# Side-chain swaps in a minibinder against a bacterial VOC family protein

The target was a bacterial protein of the vicinal oxygen chelate (VOC) family. Its site combined proline-rich loops, strands bearing hydrophobic side chains, and backbone groups open to hydrogen bonding.

Target sequence: MPAQLNHTIVWCHDKMQSSAFVADILGLPAPRQFMHFQVVDLDNGVSLDFMEKEGDVALQRYAFLIGEDEFDTVFERISAAGPYWADPPCSKPGEINRHDGGRGVYFADPNGHLLEVITRPYG

The starting minibinder, 66 residues long: GEDDIEVEYESDDLTAVKYKGNYYLIFRRSKTEYKVVKWDKFGNVKVRDLKATSENLLKELAELLD

Folding the sequences together gives this model.
């Protein structure tokens, strides 16, 4: 069987705040508690396991594939929550991109992790 | 003169500024705890977590902006 990502840790300063942010932006079910994690379940069966740590939180990056029909609703939440950009490194602020025939946008979570939503996979 | 600080976003907990070609996110996590994320124009990122009082906050931020 081909390998599939099943879960990964998102390090954060406040797991309640961080997990709720992602779930709310993406329109996903409320985070659930599992052991010491707050867990956000993605629609493809992958989970993001939010875990608190003291001290420095190194930046992580995630891109989420969403439907074209969901982009406007998700983007409304992104634009209301903070700054956003069309391209890295924080290039073209207040814009979205149309790379690969879809739409995409970058934004930051409360820890400074760089997140992205795209409507078409890149290849 | 010199490029001015352009405020791209501002709220109680997050300020985003562009200055001299670099982009800065300034997160306020508490009255005394801040996180500053700097993205330079080449895509390099630097992060500095600060513990600052209101008295020395401006000094700490100015050093990061230099």
């Amino acid at each position: 069987m081909p390998a599939q990502l099943n879960h990964t840790i998102v390090w954060c300063h406040d797991k309640m705040q961080s997990s709720a942010f992602v779930a709310d932006i993406l329109g996903l079910p409320a985070p659930r508690q599992f052991m010491h994690f707050q867990v956000v379940d993605l629609d493809n069966g992958v989970s993001l396991d939010f875990m608190e740590k003291e001290g420095d939180v190194a930046l992580q990056r995630y891109a989420f594939l969403i439907g074209e029909d969901e982009f406007d609703t998700v983007f409304e939440r992104i634009s209301a929550a903070g700054p956003y950009w069309a391209d890295p490194p924080c290039s073209k602020p207040g814009e979205i991109n149309r790379h690969d025939g879809g739409r995409g946008v970058y934004f930051a979570d409360p820890n400074g992790h760089l997140l992205e939503v795209i409507t078409r996979p890149y290849g | 003169g010199e490029d001015d600080i352009e405020v791209e976003y501002e709220s109680d907990d997050l300020t985003a500024v562009k200055y001299k070609g670099n982009y800065y996110l300034i997160f306020r996590r508490s009255k005394t705890e801040y996180k500053v994320v700097k993205w330079d124009k080449f895509g390099n990122v630097k992060v500095r977590d600060l513990k600052a009082t209101s008295e020395n906050l401006l000094k700490e931020l100015a050093e990061l902006l230099d």

Every structure here, and every gain, loss or tie in binding, was a computational estimate rather than a measurement. Each variant was built on the best design so far, its parent, and compared with it.

## Leucine 25 to tyrosine

In the binder's third strand, Leu25 rested against the target's Trp85. Swapped to tyrosine, it gave a variant predicted to underperform the parent.

No reliable binding pose emerged, so there were no new contacts to inspect. Perhaps the longer, rigid ring fitted poorly beside the tryptophan.

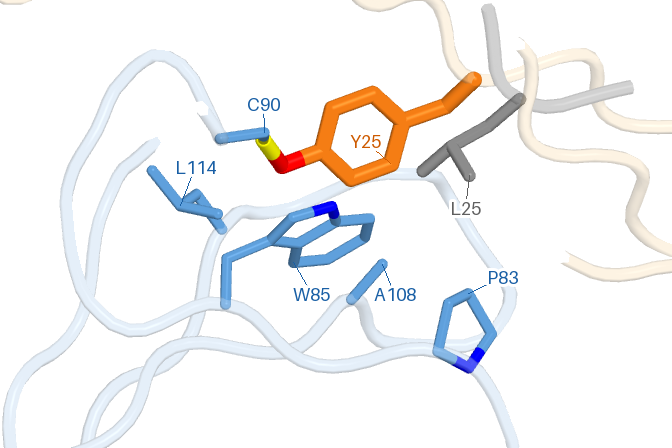
Leucine 25 to tyrosine near the target's Trp85 and Cys90, with the old side chain gray, the new one orange and target residues blue. Here and below, any dashes link polar atoms that lie close in one sampled model; the discussion ignores those that don't recur across predictions.

## Glutamate 8 to arginine, leucine 25 to phenylalanine, lysine 35 to alanine

Here the binder's Leu25, the partner of target Trp85, became phenylalanine. Its Glu8, which lay against target Pro93, became arginine. Its Lys35, which hydrogen-bonded to the target's Val57 backbone and touched Asn111, became alanine.

Together the swaps made the binder less sticky in the prediction, and its placement was uncertain. A ring at position 25 may again have been unwelcome, but the blame could not be divided.

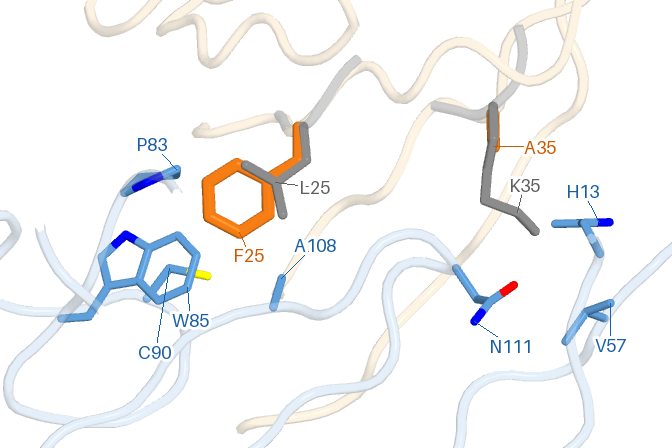
Leucine 25 to phenylalanine and lysine 35 to alanine, laid onto the earlier pose near the target's Val57, Trp85 and Asn111.

## Glutamate 8 to arginine, tyrosine 9 to leucine, lysine 35 to leucine

The binder's Tyr9, in the first strand, hydrogen-bonded to the target's Ala81 backbone and covered Gly82 and Pro83. It became leucine, as did Lys35 beside target Val57 and Asn111, while Glu8 beside target Pro93 became arginine.

The computed verdict was an impaired binder, with no dependable pose. Leucine side chains cannot form hydrogen bonds, which may have mattered at either position.

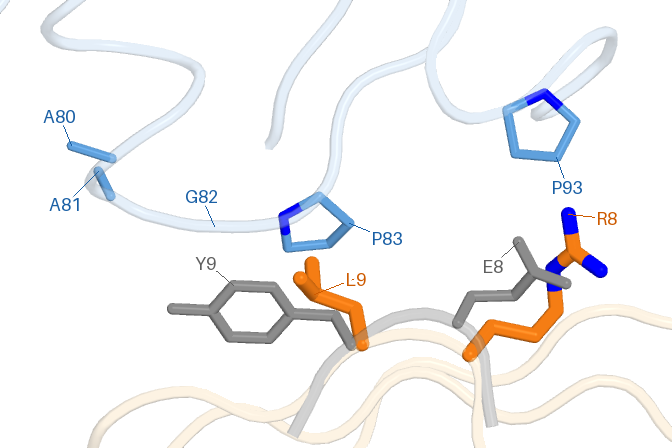
Tyrosine 9 to leucine and glutamate 8 to arginine, laid onto the earlier pose near the target's Ala81, Pro83 and Pro93.

## Tryptophan 39 to valine

In the fourth strand, the binder's Trp39 spanned the target's Pro89, Cys90 and Leu114. When it became valine, predicted binding worsened.

The variant could not be placed with confidence. A short, branched side chain probably could not reach across that patch.

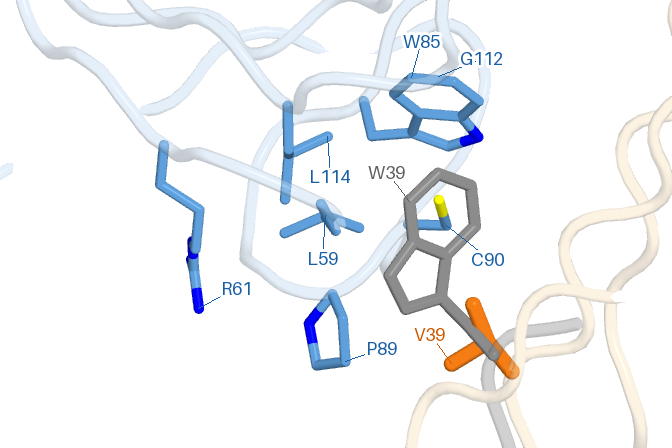
Tryptophan 39 to valine among the target's Pro89, Cys90 and Leu114.

## Tyrosine 23 to phenylalanine, leucine 25 to alanine, phenylalanine 42 to leucine

The binder's Tyr23, in the third strand, touched target Trp85 and Cys90 and hydrogen-bonded to the former. It became phenylalanine, while Leu25, against the same tryptophan, became alanine. The binder's Phe42, in a loop with no lasting target contact, became leucine.

Once these swaps were in the sequence, expected affinity was lower, and the pose was unresolved. Removing both a hydroxyl and hydrophobic bulk around target Trp85 was a plausible cause.

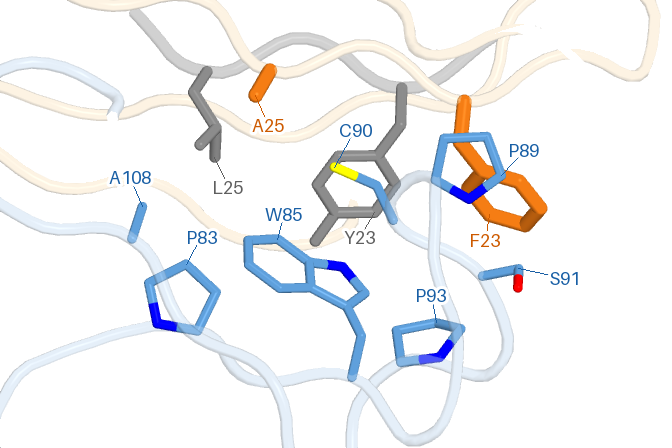
Tyrosine 23 to phenylalanine and leucine 25 to alanine around the target's Trp85 and Cys90.

## Tryptophan 39 to tyrosine, valine 47 to glutamine

The binder's Trp39, over target Pro89, Cys90 and Leu114, now became tyrosine. Its Val47, in the fifth strand against target Leu59, became glutamine. With both in place, the binder was predicted to outperform the parent by a wide margin, and it became the new parent.

Its Tyr39 touched target Cys90 and hydrogen-bonded to the Gly112 backbone. Its Gln47 lay along target Asp56 and Leu59 and bonded to the Val57 backbone. Elsewhere, binder Arg29 gained a hydrogen bond to the target's Pro110 backbone, and binder Lys35 a salt bridge to target Asp56. Both new side chains seemed to combine packing with a polar tip that could fix their position, though neither was tested alone.

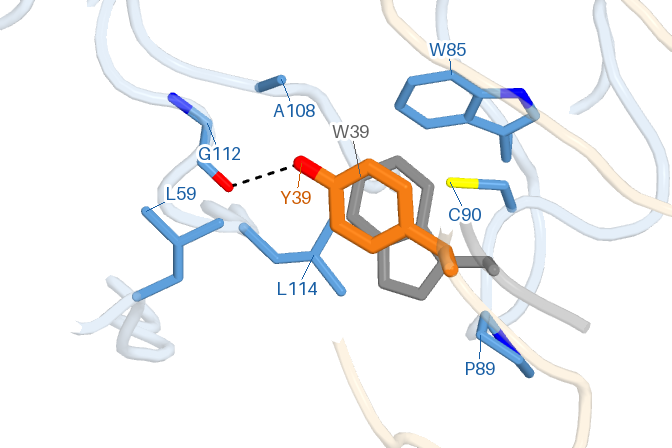
Tryptophan 39 to tyrosine beside the target's Cys90, Gly112 and Leu114.

## Glutamate 8 to phenylalanine, lysine 35 to glutamine, aspartate 49 to lysine

In this parent, binder Glu8 only grazed target Pro93. The target's Asp56 paired with binder Lys35 but also faced the like charge of binder Asp49. These binder positions, 8, 35 and 49, became phenylalanine, glutamine and lysine. The variant stood above the parent in predicted binding, and all three swaps were carried forward.

The new Phe8 settled on target Pro93, Gln35 hydrogen-bonded to the target's Asn111 backbone, and Lys49 took over the salt bridge. Binder Tyr23 left target Trp85 for Pro93, binder Tyr39 picked up target Trp85 and Leu114, and binder Gln47 lost touch with target Asp56. Turning repulsion into attraction probably helped, as may laying an aromatic face on proline.

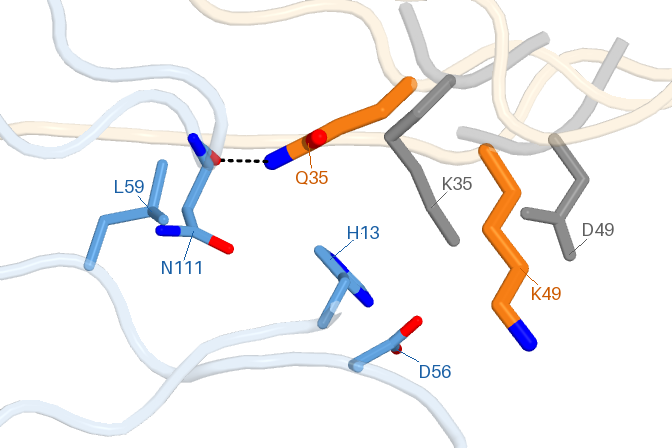
Lysine 35 to glutamine and aspartate 49 to lysine near the target's Asp56 and Asn111.

## Tyrosine 23 to phenylalanine, lysine 49 to tyrosine

The binder's Tyr23, now against target Cys90 and Pro93, became phenylalanine, and its Lys49, paired with target Asp56, became tyrosine. The modelled binder was about as sticky as before, so the parent stayed.

Its Phe23 touched target Trp85 and Cys90, its Tyr49 leaned on target Asp56, and its Val45 reached target Leu114. The new packing may have offset the missing salt bridge.

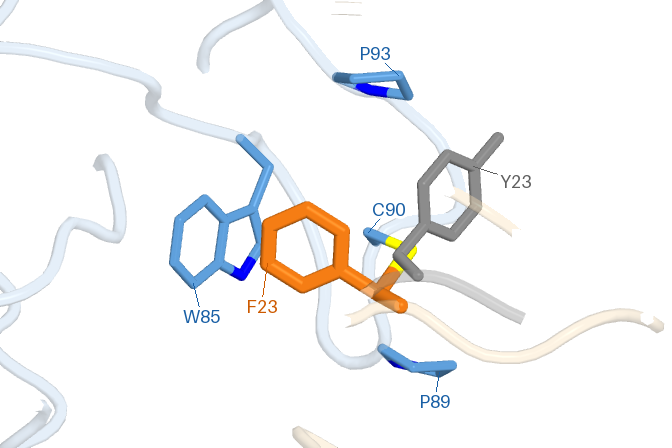
Tyrosine 23 to phenylalanine among the target's Trp85, Cys90 and Pro93.

## Tyrosine 9 to glutamate, glutamine 35 to tyrosine, lysine 49 to alanine

The binder's Tyr9, over target Gly82 and Pro83, became glutamate. Its Gln35, bonded to the target's Asn111 backbone, became tyrosine, and its Lys49, paired with target Asp56, became alanine.

The prediction was a severely impaired binder, without a trustworthy pose. Disturbing ring packing, a hydrogen bond and a charge pair together probably removed too much support.

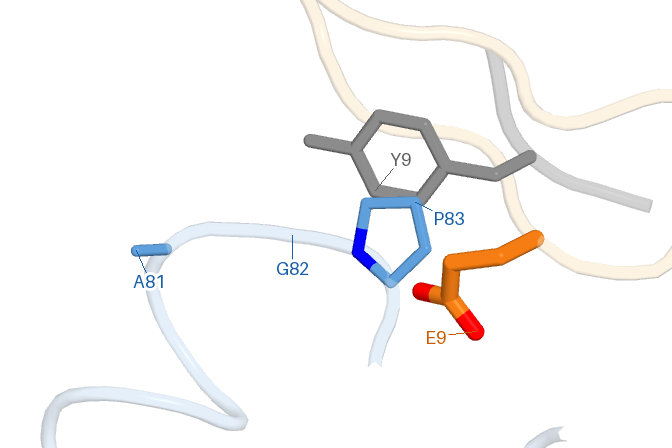
Tyrosine 9 to glutamate beside the target's Ala81, Gly82 and Pro83.

## Glutamine 35 to phenylalanine

This swap changed only the binder's Gln35, the fourth-strand partner of the target's Asn111 backbone, to phenylalanine. Computed binding worsened sharply.

The ring merely brushed target His13 and Asn111. Binder Lys49 lost its salt bridge and binder Tyr39 its contact with target Trp85, although binder Gln47 regained target Asp56. A bulky group unable to make the hydrogen bond apparently unsettled other contacts too.

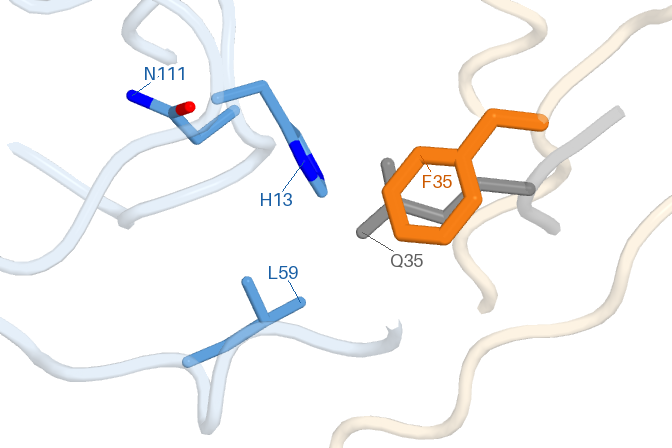
Glutamine 35 to phenylalanine near the target's His13, Leu59 and Asn111.

## Tyrosine 39 to valine

The binder's Tyr39 touched the target's Trp85, Pro89, Cys90 and Leu114 and bonded to the Gly112 backbone. Once valine replaced it, predicted affinity was lower.

Valine reached only target Pro89 and Cys90. As when it replaced tryptophan, it seemed too short, and here a hydrogen bond went as well.

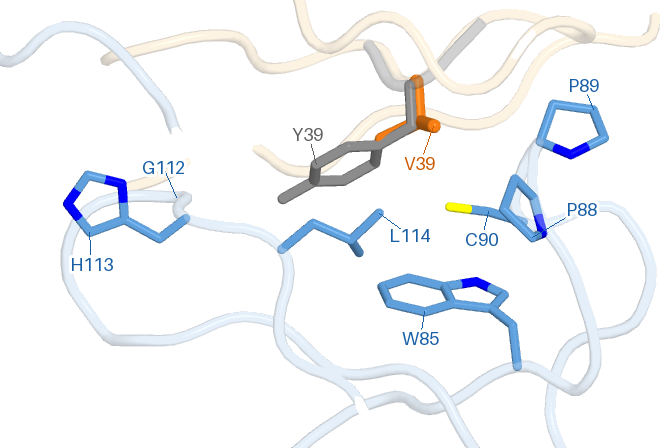
Tyrosine 39 to valine among the target's Trp85, Pro89, Cys90 and Gly112.

## Phenylalanine 8 to tyrosine, tyrosine 39 to aspartate

The binder's Phe8, on target Pro93, became tyrosine, while its Tyr39, stretching from target Pro89 to Gly112, became aspartate. With this pair in place, the binder was expected to underperform the parent.

Its Tyr8 kept target Pro93 and added a hydrogen bond to Trp85, but its Asp39 retained only target Pro89. A short, charged side chain in a largely nonpolar patch was the likelier culprit.

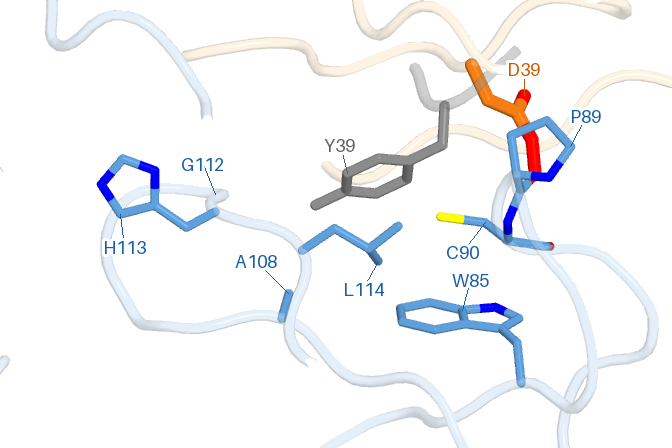
Tyrosine 39 to aspartate near the target's Pro89, Gly112 and Leu114.

## Aspartate 40 to isoleucine, glycine 43 to aspartate

The binder's Asp40, which skimmed target Pro88 and Pro89, became isoleucine. Its Gly43, whose backbone hydrogen-bonded to target Arg61, became aspartate. The variant's predicted standing fell below the parent's.

Its Ile40 found no stable partner and its Asp43 hardly met target Arg61. Binder Tyr23 and Tyr39 also lost target Cys90 and Trp85, respectively. Both swaps flanked the turn between the fourth and fifth strands and may have distorted it, since glycine and aspartate often stabilize turns.

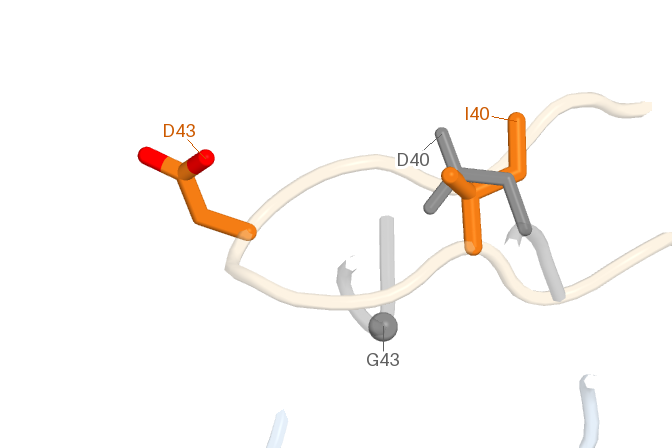
Glycine 43 to aspartate and aspartate 40 to isoleucine, with the old binder laid onto the new pose and no target residue near enough to draw.

## Glutamine 35 to serine, phenylalanine 42 to glutamine, lysine 49 to asparagine

The binder's Gln35 and Lys49, partners of target Asn111 and Asp56, became serine and asparagine. Its Phe42, in faint contact with target Arg61, became glutamine. These swaps left the modelled binder far less sticky.

Its Ser35 held no consistent contact, while its Asn49 and Gln42 only grazed target Asp56 and Pro89, respectively. Binder Tyr39 lost target Trp85, and new contacts with target Pro83, Asn111 and His13 did not compensate. Polarity without length was apparently insufficient at position 35, position 49 or both.

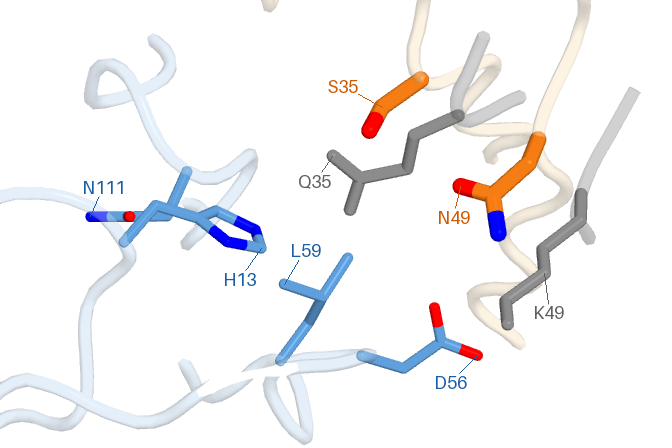
Glutamine 35 to serine and lysine 49 to asparagine near the target's Asp56 and Asn111.

## Valine 45 to glycine

The binder's Val45, in the fifth strand, sat against target Leu59 and was swapped to glycine. The computed verdict was a greatly improved binder, which became the parent.

Its Gly45 scarcely touched target Leu59. Binder Phe8 gained target Pro83 as binder Leu14 and Ala16 lost it, and binder Tyr23 left target Cys90. These contacts did not explain the gain, though removing the side chain may have let the sheet settle differently.

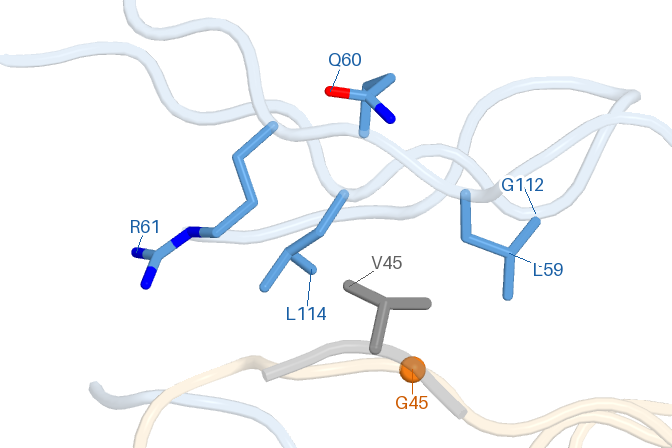
Valine 45 to glycine near the target's Leu59, Arg61 and Leu114.

## Arginine 29 to glutamate

The binder's Arg29, in the third strand, lay against target His13 and hydrogen-bonded to the Pro110 backbone. With glutamate there, predicted binding worsened.

Only a glancing contact with target His13 remained. Glutamate is shorter and cannot donate a hydrogen bond to a backbone carbonyl, which probably accounted for the loss.

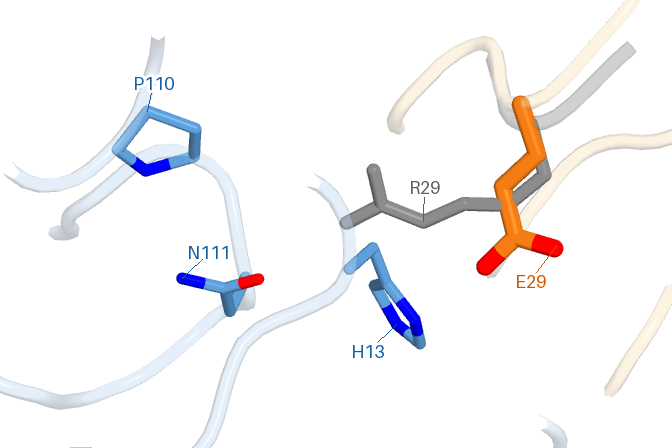
Arginine 29 to glutamate beside the target's His13, Pro110 and Asn111.

## What the predictions favored

The best design was the valine 45 to glycine variant, which also carried Phe8, Gln35, Tyr39, Gln47 and Lys49. It was predicted to bind far better than the start, with a confidently modelled interface.

Its sequence: GEDDIEVFYESDDLTAVKYKGNYYLIFRRSKTEYQVVKYDKFGNGKQRKLKATSENLLKELAELLD

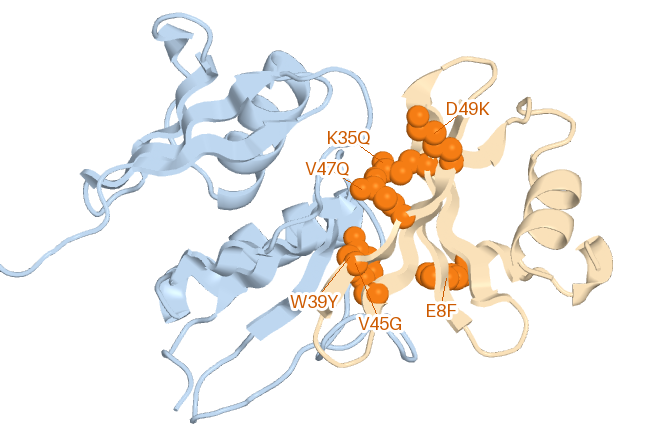
The whole final complex, with the target pale blue, the binder pale orange and side chains differing from the start as orange spheres.

The predictions favored aromatic rings along the target's prolines, supplied by binder Phe8, Tyr9, Tyr23 and Phe27, with leucine at 25 against target Trp85. Position 39 did best with tyrosine, which could both pack on target Pro89 and Leu114 and bond to the Gly112 backbone.

They also favored long hydrogen-bond donors: binder Arg29, Gln35 and Gln47 reached the target backbone at Pro110, Asn111 and Val57. Lysine at 49 complemented target Asp56, although a variant with tyrosine there tied. Glycine was preferred at 45, and the turn did better with Asp40 and Gly43 intact.

Several of these preferences rested on grouped swaps or on contacts alone. The clearest things to avoid, each predicted to weaken binding by itself, were tyrosine at 25, glutamate at 29, phenylalanine at 35 and valine at 39.